Reading the interface of a minibinder and a DinB-like protein

The target is a DinB-like domain-containing protein from Chloroflexota, possibly a single domain of it: MSLTTRIQAIKDNLNQSQQYLNTILEQVDNRWETPVYSDGAAWNVRQLLIHLSVADKGMLGQIQRIVAGEEGVPEDFDLERYNRRSVEKRETMTVEEARAAIENAHQEILQWLDNIEDESVLDLEGRHGSLNIMTIEQILIIIGNHKRDHAKDIAKALNIE

The starting design is a 63-residue minibinder: SDEELEILKELVAAHRAAIKALAELIKETGSERIRRRLKKAKKAVTSVADELNDRIDRMRGID

Computed backbone of the complex, before any changes:
Amino acid sequence: MSLTTRIQAIKDNLNQSQQYLNTILEQVDNRWETPVYSDGAAWNVRQLLIHLSVADKGMLGQIQRIVAGEEGVPEDFDLERYNRRSVEKRETMTVEEARAAIENAHQEILQWLDNIEDESVLDLEGRHGSLNIMTIEQILIIIGNHKRDHAKDIAKALNIE
Amino acid sequence: SDEELEILKELVAAHRAAIKALAELIKETGSERIRRRLKKAKKAVTSVADELNDRIDRMRGID
Repeated sequence: MSLTTRIQAIKDNLNQSQQYLNTILEQVDNRWETPVYSDGAAWNVRQLLIHLSVADKGMLGQIQRIVAGEEGVPEDFDLERYNRRSVEKRETMTVEEARAAIENAHQEILQWLDNIEDESVLDLEGRHGSLNIMTIEQILIIIGNHKRDHAKDIAKALNIE
Repeated sequence: SDEELEILKELVAAHRAAIKALAELIKETGSERIRRRLKKAKKAVTSVADELNDRIDRMRGID
């Protein structure tokens, strides 16, 4: 697969995941405070959207640190604590603000992809928030899959097809 | 600074130890009044530890 084709495949996956999320969110019908998960952080739909807005921007930050020659996240990074805390600090964020932040992060990632001068950057490796060593390409794929998986969880919790 | 980062890590470790001890006491006490007070203390110590870890993350470029 050519480097140009690699970037387009990544963009397609990100756009499809964003479109899928938005399709699900159009069917929430004011059920923003309905729990999606029953254990762990036990987030409702609004809190999950807050998480998504922070997570996408955070993964772009990981990518940017890798490009700068840094590790991504440090070896002692605690993803579960970070995720819980980042939602707690934003408890007053409205659904409208969270959706706008998700869309803005999506556009920032697309913009970053459009500004790649050397597509071999996609092969650079660093530590993802899960502490796994991955390529930038793999992190970008995770952004899309992570968003799609949470959208599926919302759909399941709300009985949306 | 590297010095500030190490001090913050030491404070986090101290708070984690306190949280662990409070959790054990909460399990052991037979008094609901004392249990309630211990839970409030644990919540307060946890809140401070979270703020310290947030600062550590920011100093490392993780916002």

The site on the target has a helical part, rich in positive charge (R65, R81, Y82, R84, R85, E88 and K89), and a loop part (G72, V73, P74, D76, F77 and D78). The binder meets it mainly with its second helix and the short tail that follows. All structures and outcomes here come from computer modelling and have not been tested experimentally. Each mutant is compared with the parent sequence, meaning the best design up to that point, and mutations are always in the binder.

We begin with D2→K, in the binder's first helix, where D2 has no lasting contact with the target. Judged against the parent sequence, it confers essentially no change in predicted binding. The lysine makes no steady contact either, which probably explains why reversing the charge matters so little. The mutation is not kept.

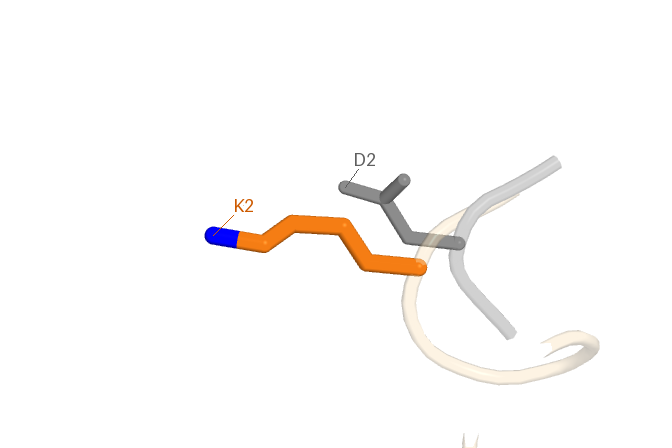
D2→K, with no target residue near enough to draw; in the close-ups the old side chain is gray, the new one orange and target residues blue. Here and below, any dashes link polar atoms that lie close in one sampled model; some don't hold up in repeat predictions, and the text doesn't count them.

D57→V replaces a second-helix aspartate that forms a salt bridge with the target's R81. Predicted binding deteriorates, and the parent stays. The mutant cannot be placed reliably on the target, so its contacts are unknown. Valine is nonpolar, and its branching close to the backbone suits helices poorly; either property might be responsible.

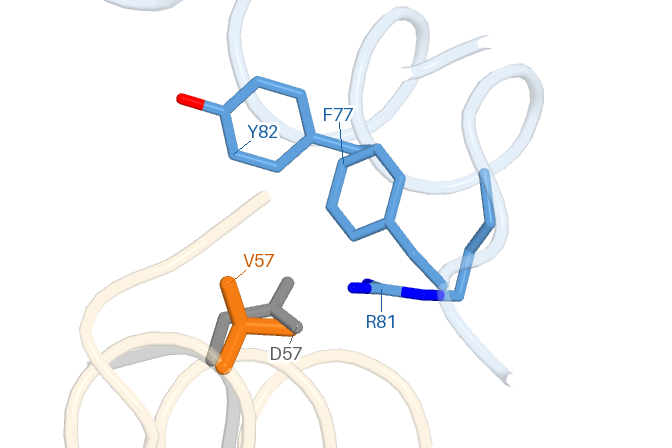
D57→V, overlaid on the parent's pose, with target F77, R81 and Y82.

A49→W puts a large ring in the second helix, where alanine makes no steady contact. What it does, basically, is boost predicted binding. The tryptophan lies against target R81, whose salt bridge with the binder's D54 gives way to one with D50. An aromatic face is a good partner for arginine's flat, charged tip, and that probably accounts for the gain. This mutant becomes the parent sequence.

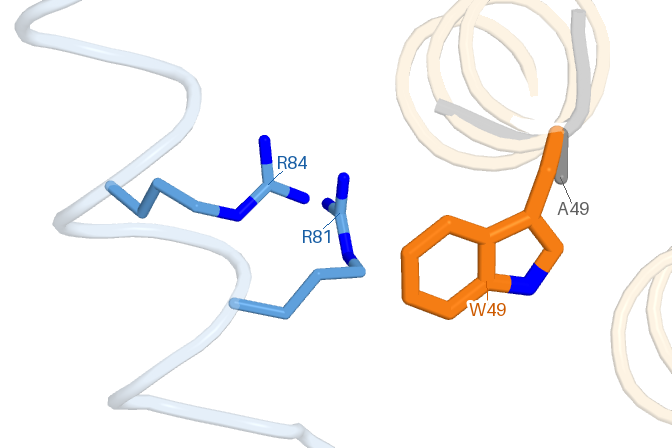
A49→W with target R81 and R84.

Here D63→E is examined, at the binder's C-terminus, where D63 has a backbone hydrogen bond with target Y82. Predicted binding is about the same. The glutamate only grazes the target's Y82 and R90, and the hydrogen bond is gone, suggesting that it contributes little. The parent keeps D63.

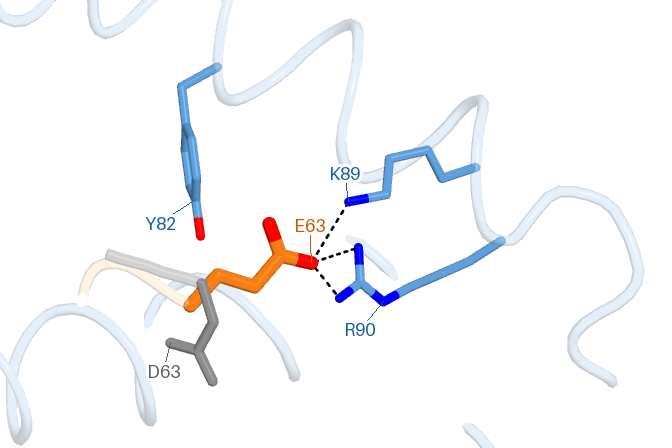
D63→E with target Y82, K89 and R90.

R60→H alters the end of the second helix, where arginine rests on target P74 and pairs with target D76. Relative to the parent sequence, it confers improved binding in the model. Histidine keeps the P74 contact and gives up the salt bridge. Elsewhere, binder D54 regains target R81, while binder I62 loses touch with P74. A compact ring may sit better against the proline, or the recovered D54 pairing may be what counts. H60 is carried forward.

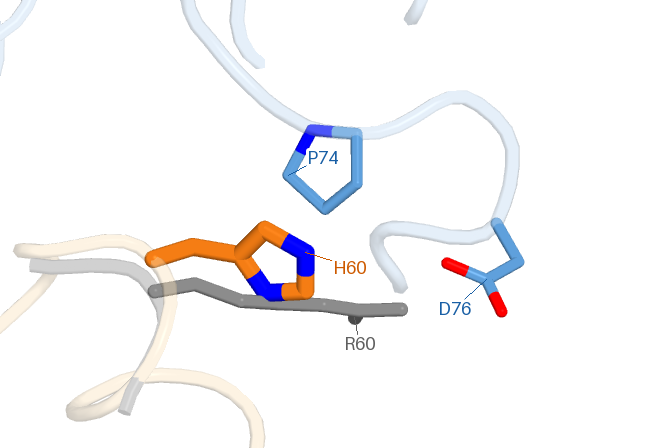
R60→H with target P74 and D76.

W49→Y exchanges the ring lying on target R81 for a smaller one. Computed binding holds roughly steady. Tyrosine only brushes R81, and the binder's D50 and D54 both lose their salt bridges to it. The contacts do not explain why this costs so little. The parent retains tryptophan.

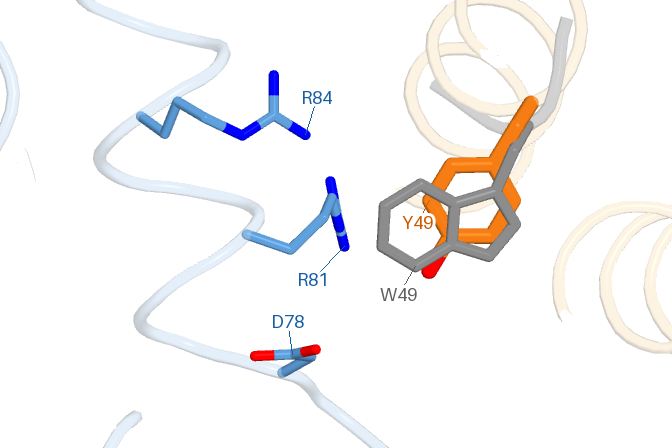
W49→Y with target D78, R81 and R84.

D54→N removes the charge from a second-helix residue that bridges the target's R81, R85 and K89 and also lies against R85. Its effect is to reduce predicted binding sharply. Asparagine manages only a hydrogen bond to R81. Binder D57 now touches target F77, and binder R58 no longer sits near the like charge of target K89, but neither shift compensates. Since the two side chains are almost the same shape, the negative charge is very likely what matters. D54 stays.

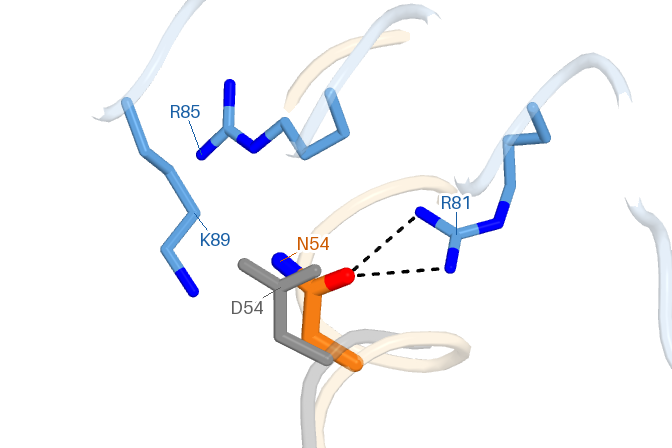
D54→N with target R81, R85 and K89.

Now consider D2→K/R36→A/D57→N. Neither D2 nor R36 has a steady target contact, while D57 pairs with target R81. Predicted binding is enhanced, and all three mutations enter the parent sequence. K2 and A36 still make no steady contact, and N57 settles against target F77. Binder D50 gains a backbone hydrogen bond with target R81, and D54 stops packing on target R85. D57→N is the only mutation at the interface, but it is not tested alone, so the credit belongs to the set. The earlier trouble with valine was evidently not just a matter of losing charge.

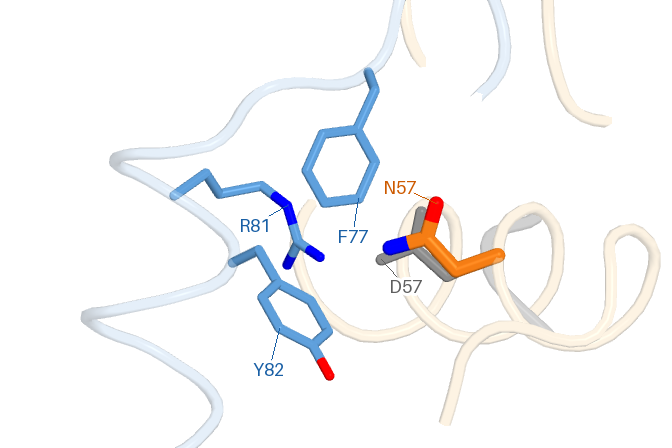
D57→N with target F77, R81 and Y82.

E6→R/N57→D/H60→R changes a first-helix residue with no steady contact and reverts the two residues touching target F77 and P74. Measured against the parent sequence, it confers greatly diminished binding in the prediction. R6 finds no partner. D57 and R60 recover their salt bridges with target R81 and D76, and some packing returns at binder D54 and I62. However, R81 loses its salt bridge with D54 and its backbone hydrogen bond with D50. The restored pairings may come at the expense of better ones, though no single mutation can be blamed. None is kept.

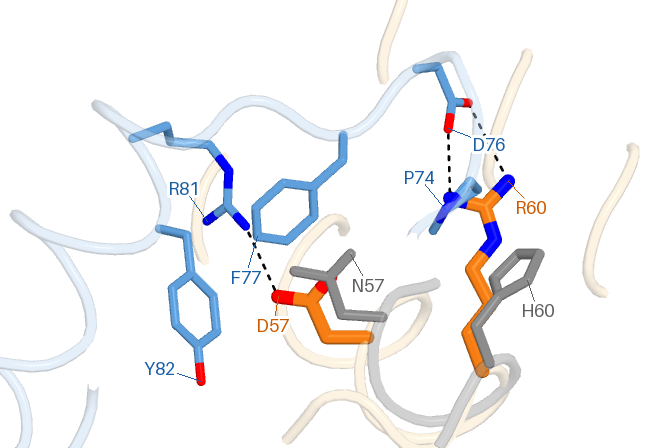
H60→R/N57→D with target P74, D76, F77, R81 and Y82.

K9→Y replaces a first-helix lysine that only just reaches target D76. Modelled binding worsens, so K9 stays. The tyrosine both hydrogen-bonds to D76 and packs against it, so contacts alone do not explain the loss. Perhaps a positive charge near this acidic stretch of loop is worth more than a close, neutral contact.

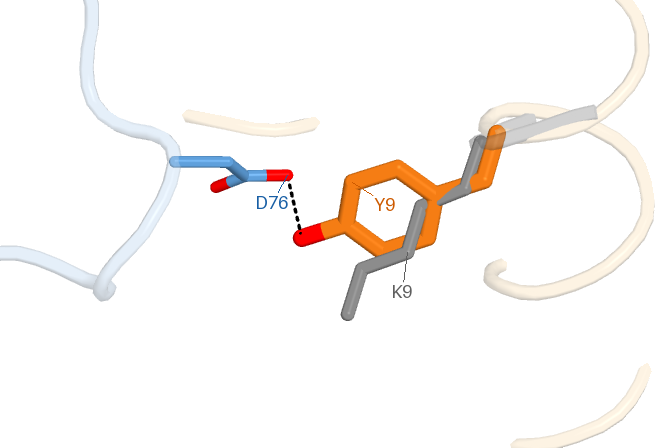
K9→Y with target D76.

D50→N neutralizes another second-helix aspartate. D50 forms salt bridges with the target's R81 and R84, has a backbone hydrogen bond with R81 and rests on R85, although it also lies near the like-charged E88. What this mutation does is cut predicted binding severely. No dependable bound arrangement emerges. Attraction to the arginines seemingly far outweighs any repulsion from E88, and the parent keeps D50.

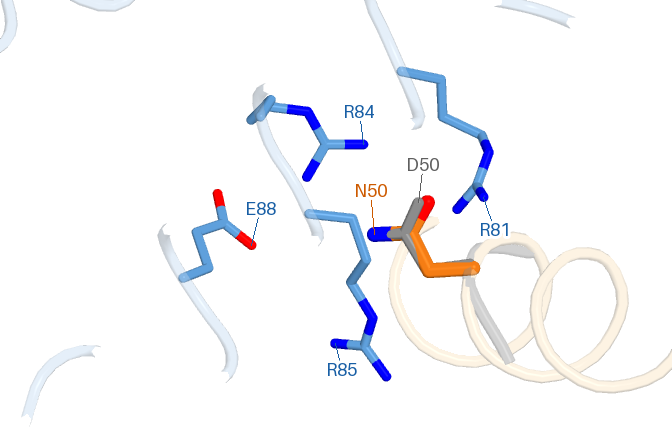
D50→N, overlaid on the parent's pose, with target R81, R84, R85 and E88.

Next, N53→D is examined, at a second-helix asparagine that lies against target R81. Binding is predicted to strengthen. Aspartate preserves that packing and adds a salt bridge to R81. The likely advantage is a complementary charge delivered with almost no change in shape. This mutant becomes the parent sequence.

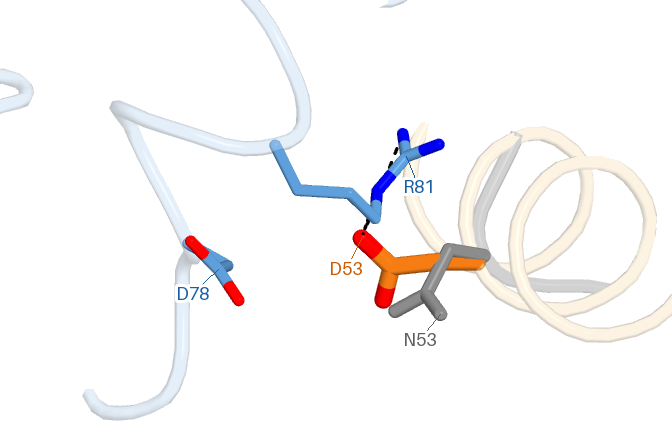
N53→D with target D78 and R81.

In T46→D/L52→Y/D63→E, the original T46 grazes target R84, L52 has no steady contact, and D63 has its backbone hydrogen bond with target Y82. Compared with the parent sequence, the trio confers much weaker predicted binding and is discarded. D46 bridges the target's R81 and R84, Y52 makes no steady contact, and E63 skims the target's Y82, K89 and R90. Meanwhile R81 loses its salt bridges with binder D53 and D54 and its backbone hydrogen bond with D50. D46 may draw the arginine away from these partners. D63→E was harmless in an earlier parent, but the other two mutations are not separated.

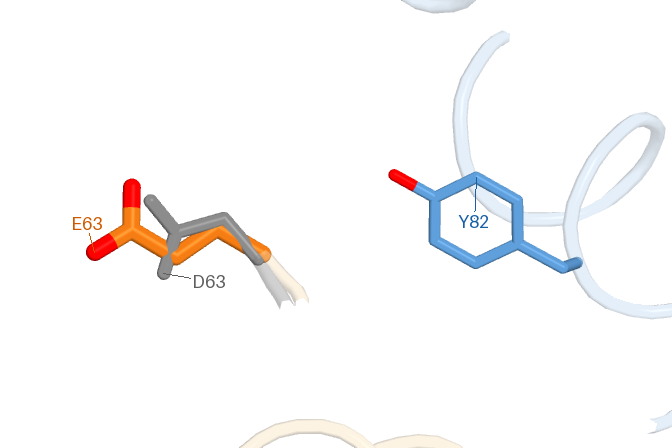
D63→E with target Y82.

R16→K swaps one positive residue for another in the first helix, where R16 pairs with target D78. Predicted binding stays about level. Lysine makes the same salt bridge, so either side chain appears to serve. The parent keeps R16.

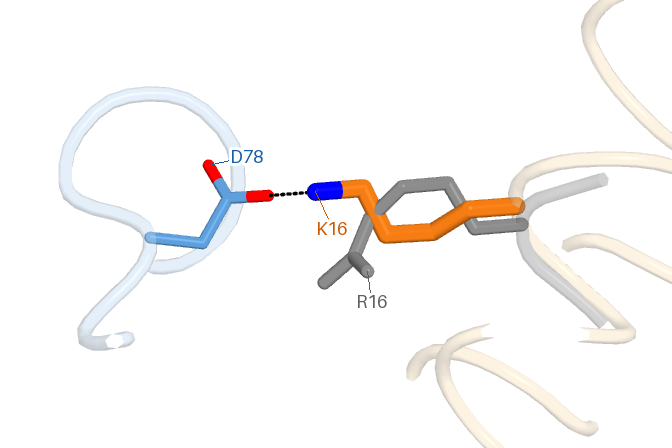
R16→K with target D78.

K9→Y/R16→K/S47→E combines mutations at K9, which barely reaches target D76, at R16, which pairs with target D78, and at S47, which has no steady contact. Together they lower predicted binding, and the parent stands. Y9 again packs and hydrogen-bonds with D76, K16 holds the D78 salt bridge, and E47 finds no partner. K9→Y is the likeliest cause, having been unfavorable by itself.

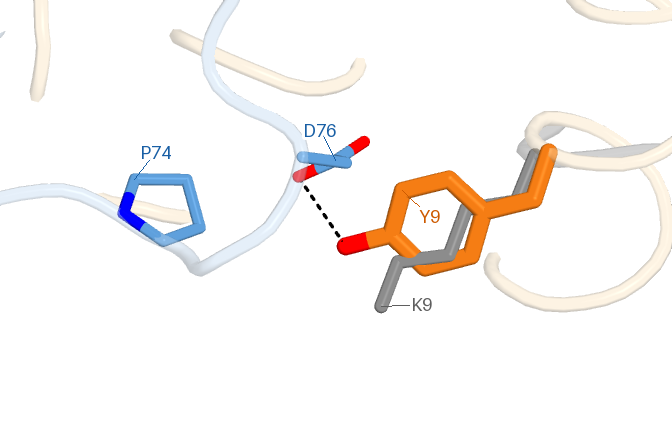
K9→Y with target P74 and D76.

Here S47→E is examined alone, at a second-helix serine with no lasting target contact. Predicted binding is essentially unaffected, and S47 stays. The glutamate makes no steady contact either. This strengthens the case against K9→Y in the previous mutant, and suggests that added negative charge helps only where it reaches a partner.

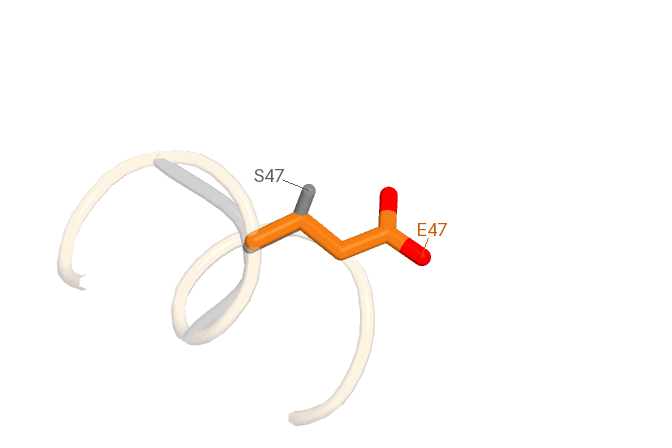
S47→E, with no target residue near enough to draw.

The best design overall carries D2→K/R36→A/A49→W/N53→D/D57→N/R60→H. It is predicted to bind far better than the starting design, and its interface is modelled with confidence. Its sequence is: SKEELEILKELVAAHRAAIKALAELIKETGSERIRARLKKAKKAVTSVWDELDDRINRMHGID

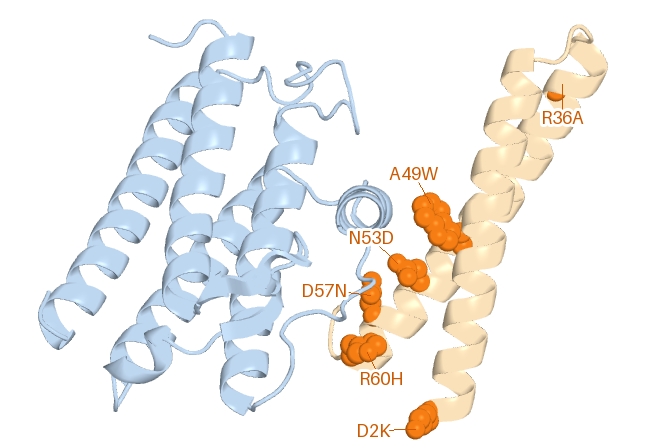
The whole final complex, with the target pale blue, the binder pale orange and side chains that differ from the start as orange spheres.

For this target, the predictions favor a binder helix that presents aspartates at 50, 53 and 54 to the target's R81, R84, R85 and K89. R81 is the hub, meeting all three as well as an aromatic ring at binder position 49, where tryptophan works and tyrosine does about as well.

Toward the target's loop, the predictions favor histidine at binder position 60 against P74. They also appear to favor a small, neutral, polar residue at 57 against F77, although asparagine is seen only alongside other mutations. Arginine or lysine at binder position 16 pairs with target D78. In the tail, binder I62 packs against the target's V73, F77 and Y82, and G61 has a backbone hydrogen bond with R65, but neither position is varied. Position 63 accepts either acidic residue.

The predictions argue against neutralizing binder position 50 or 54, and against valine at 57 or tyrosine at 9. They also suggest caution with extra acids that could compete for target R81, since a new salt bridge may cost the binder better ones it already has.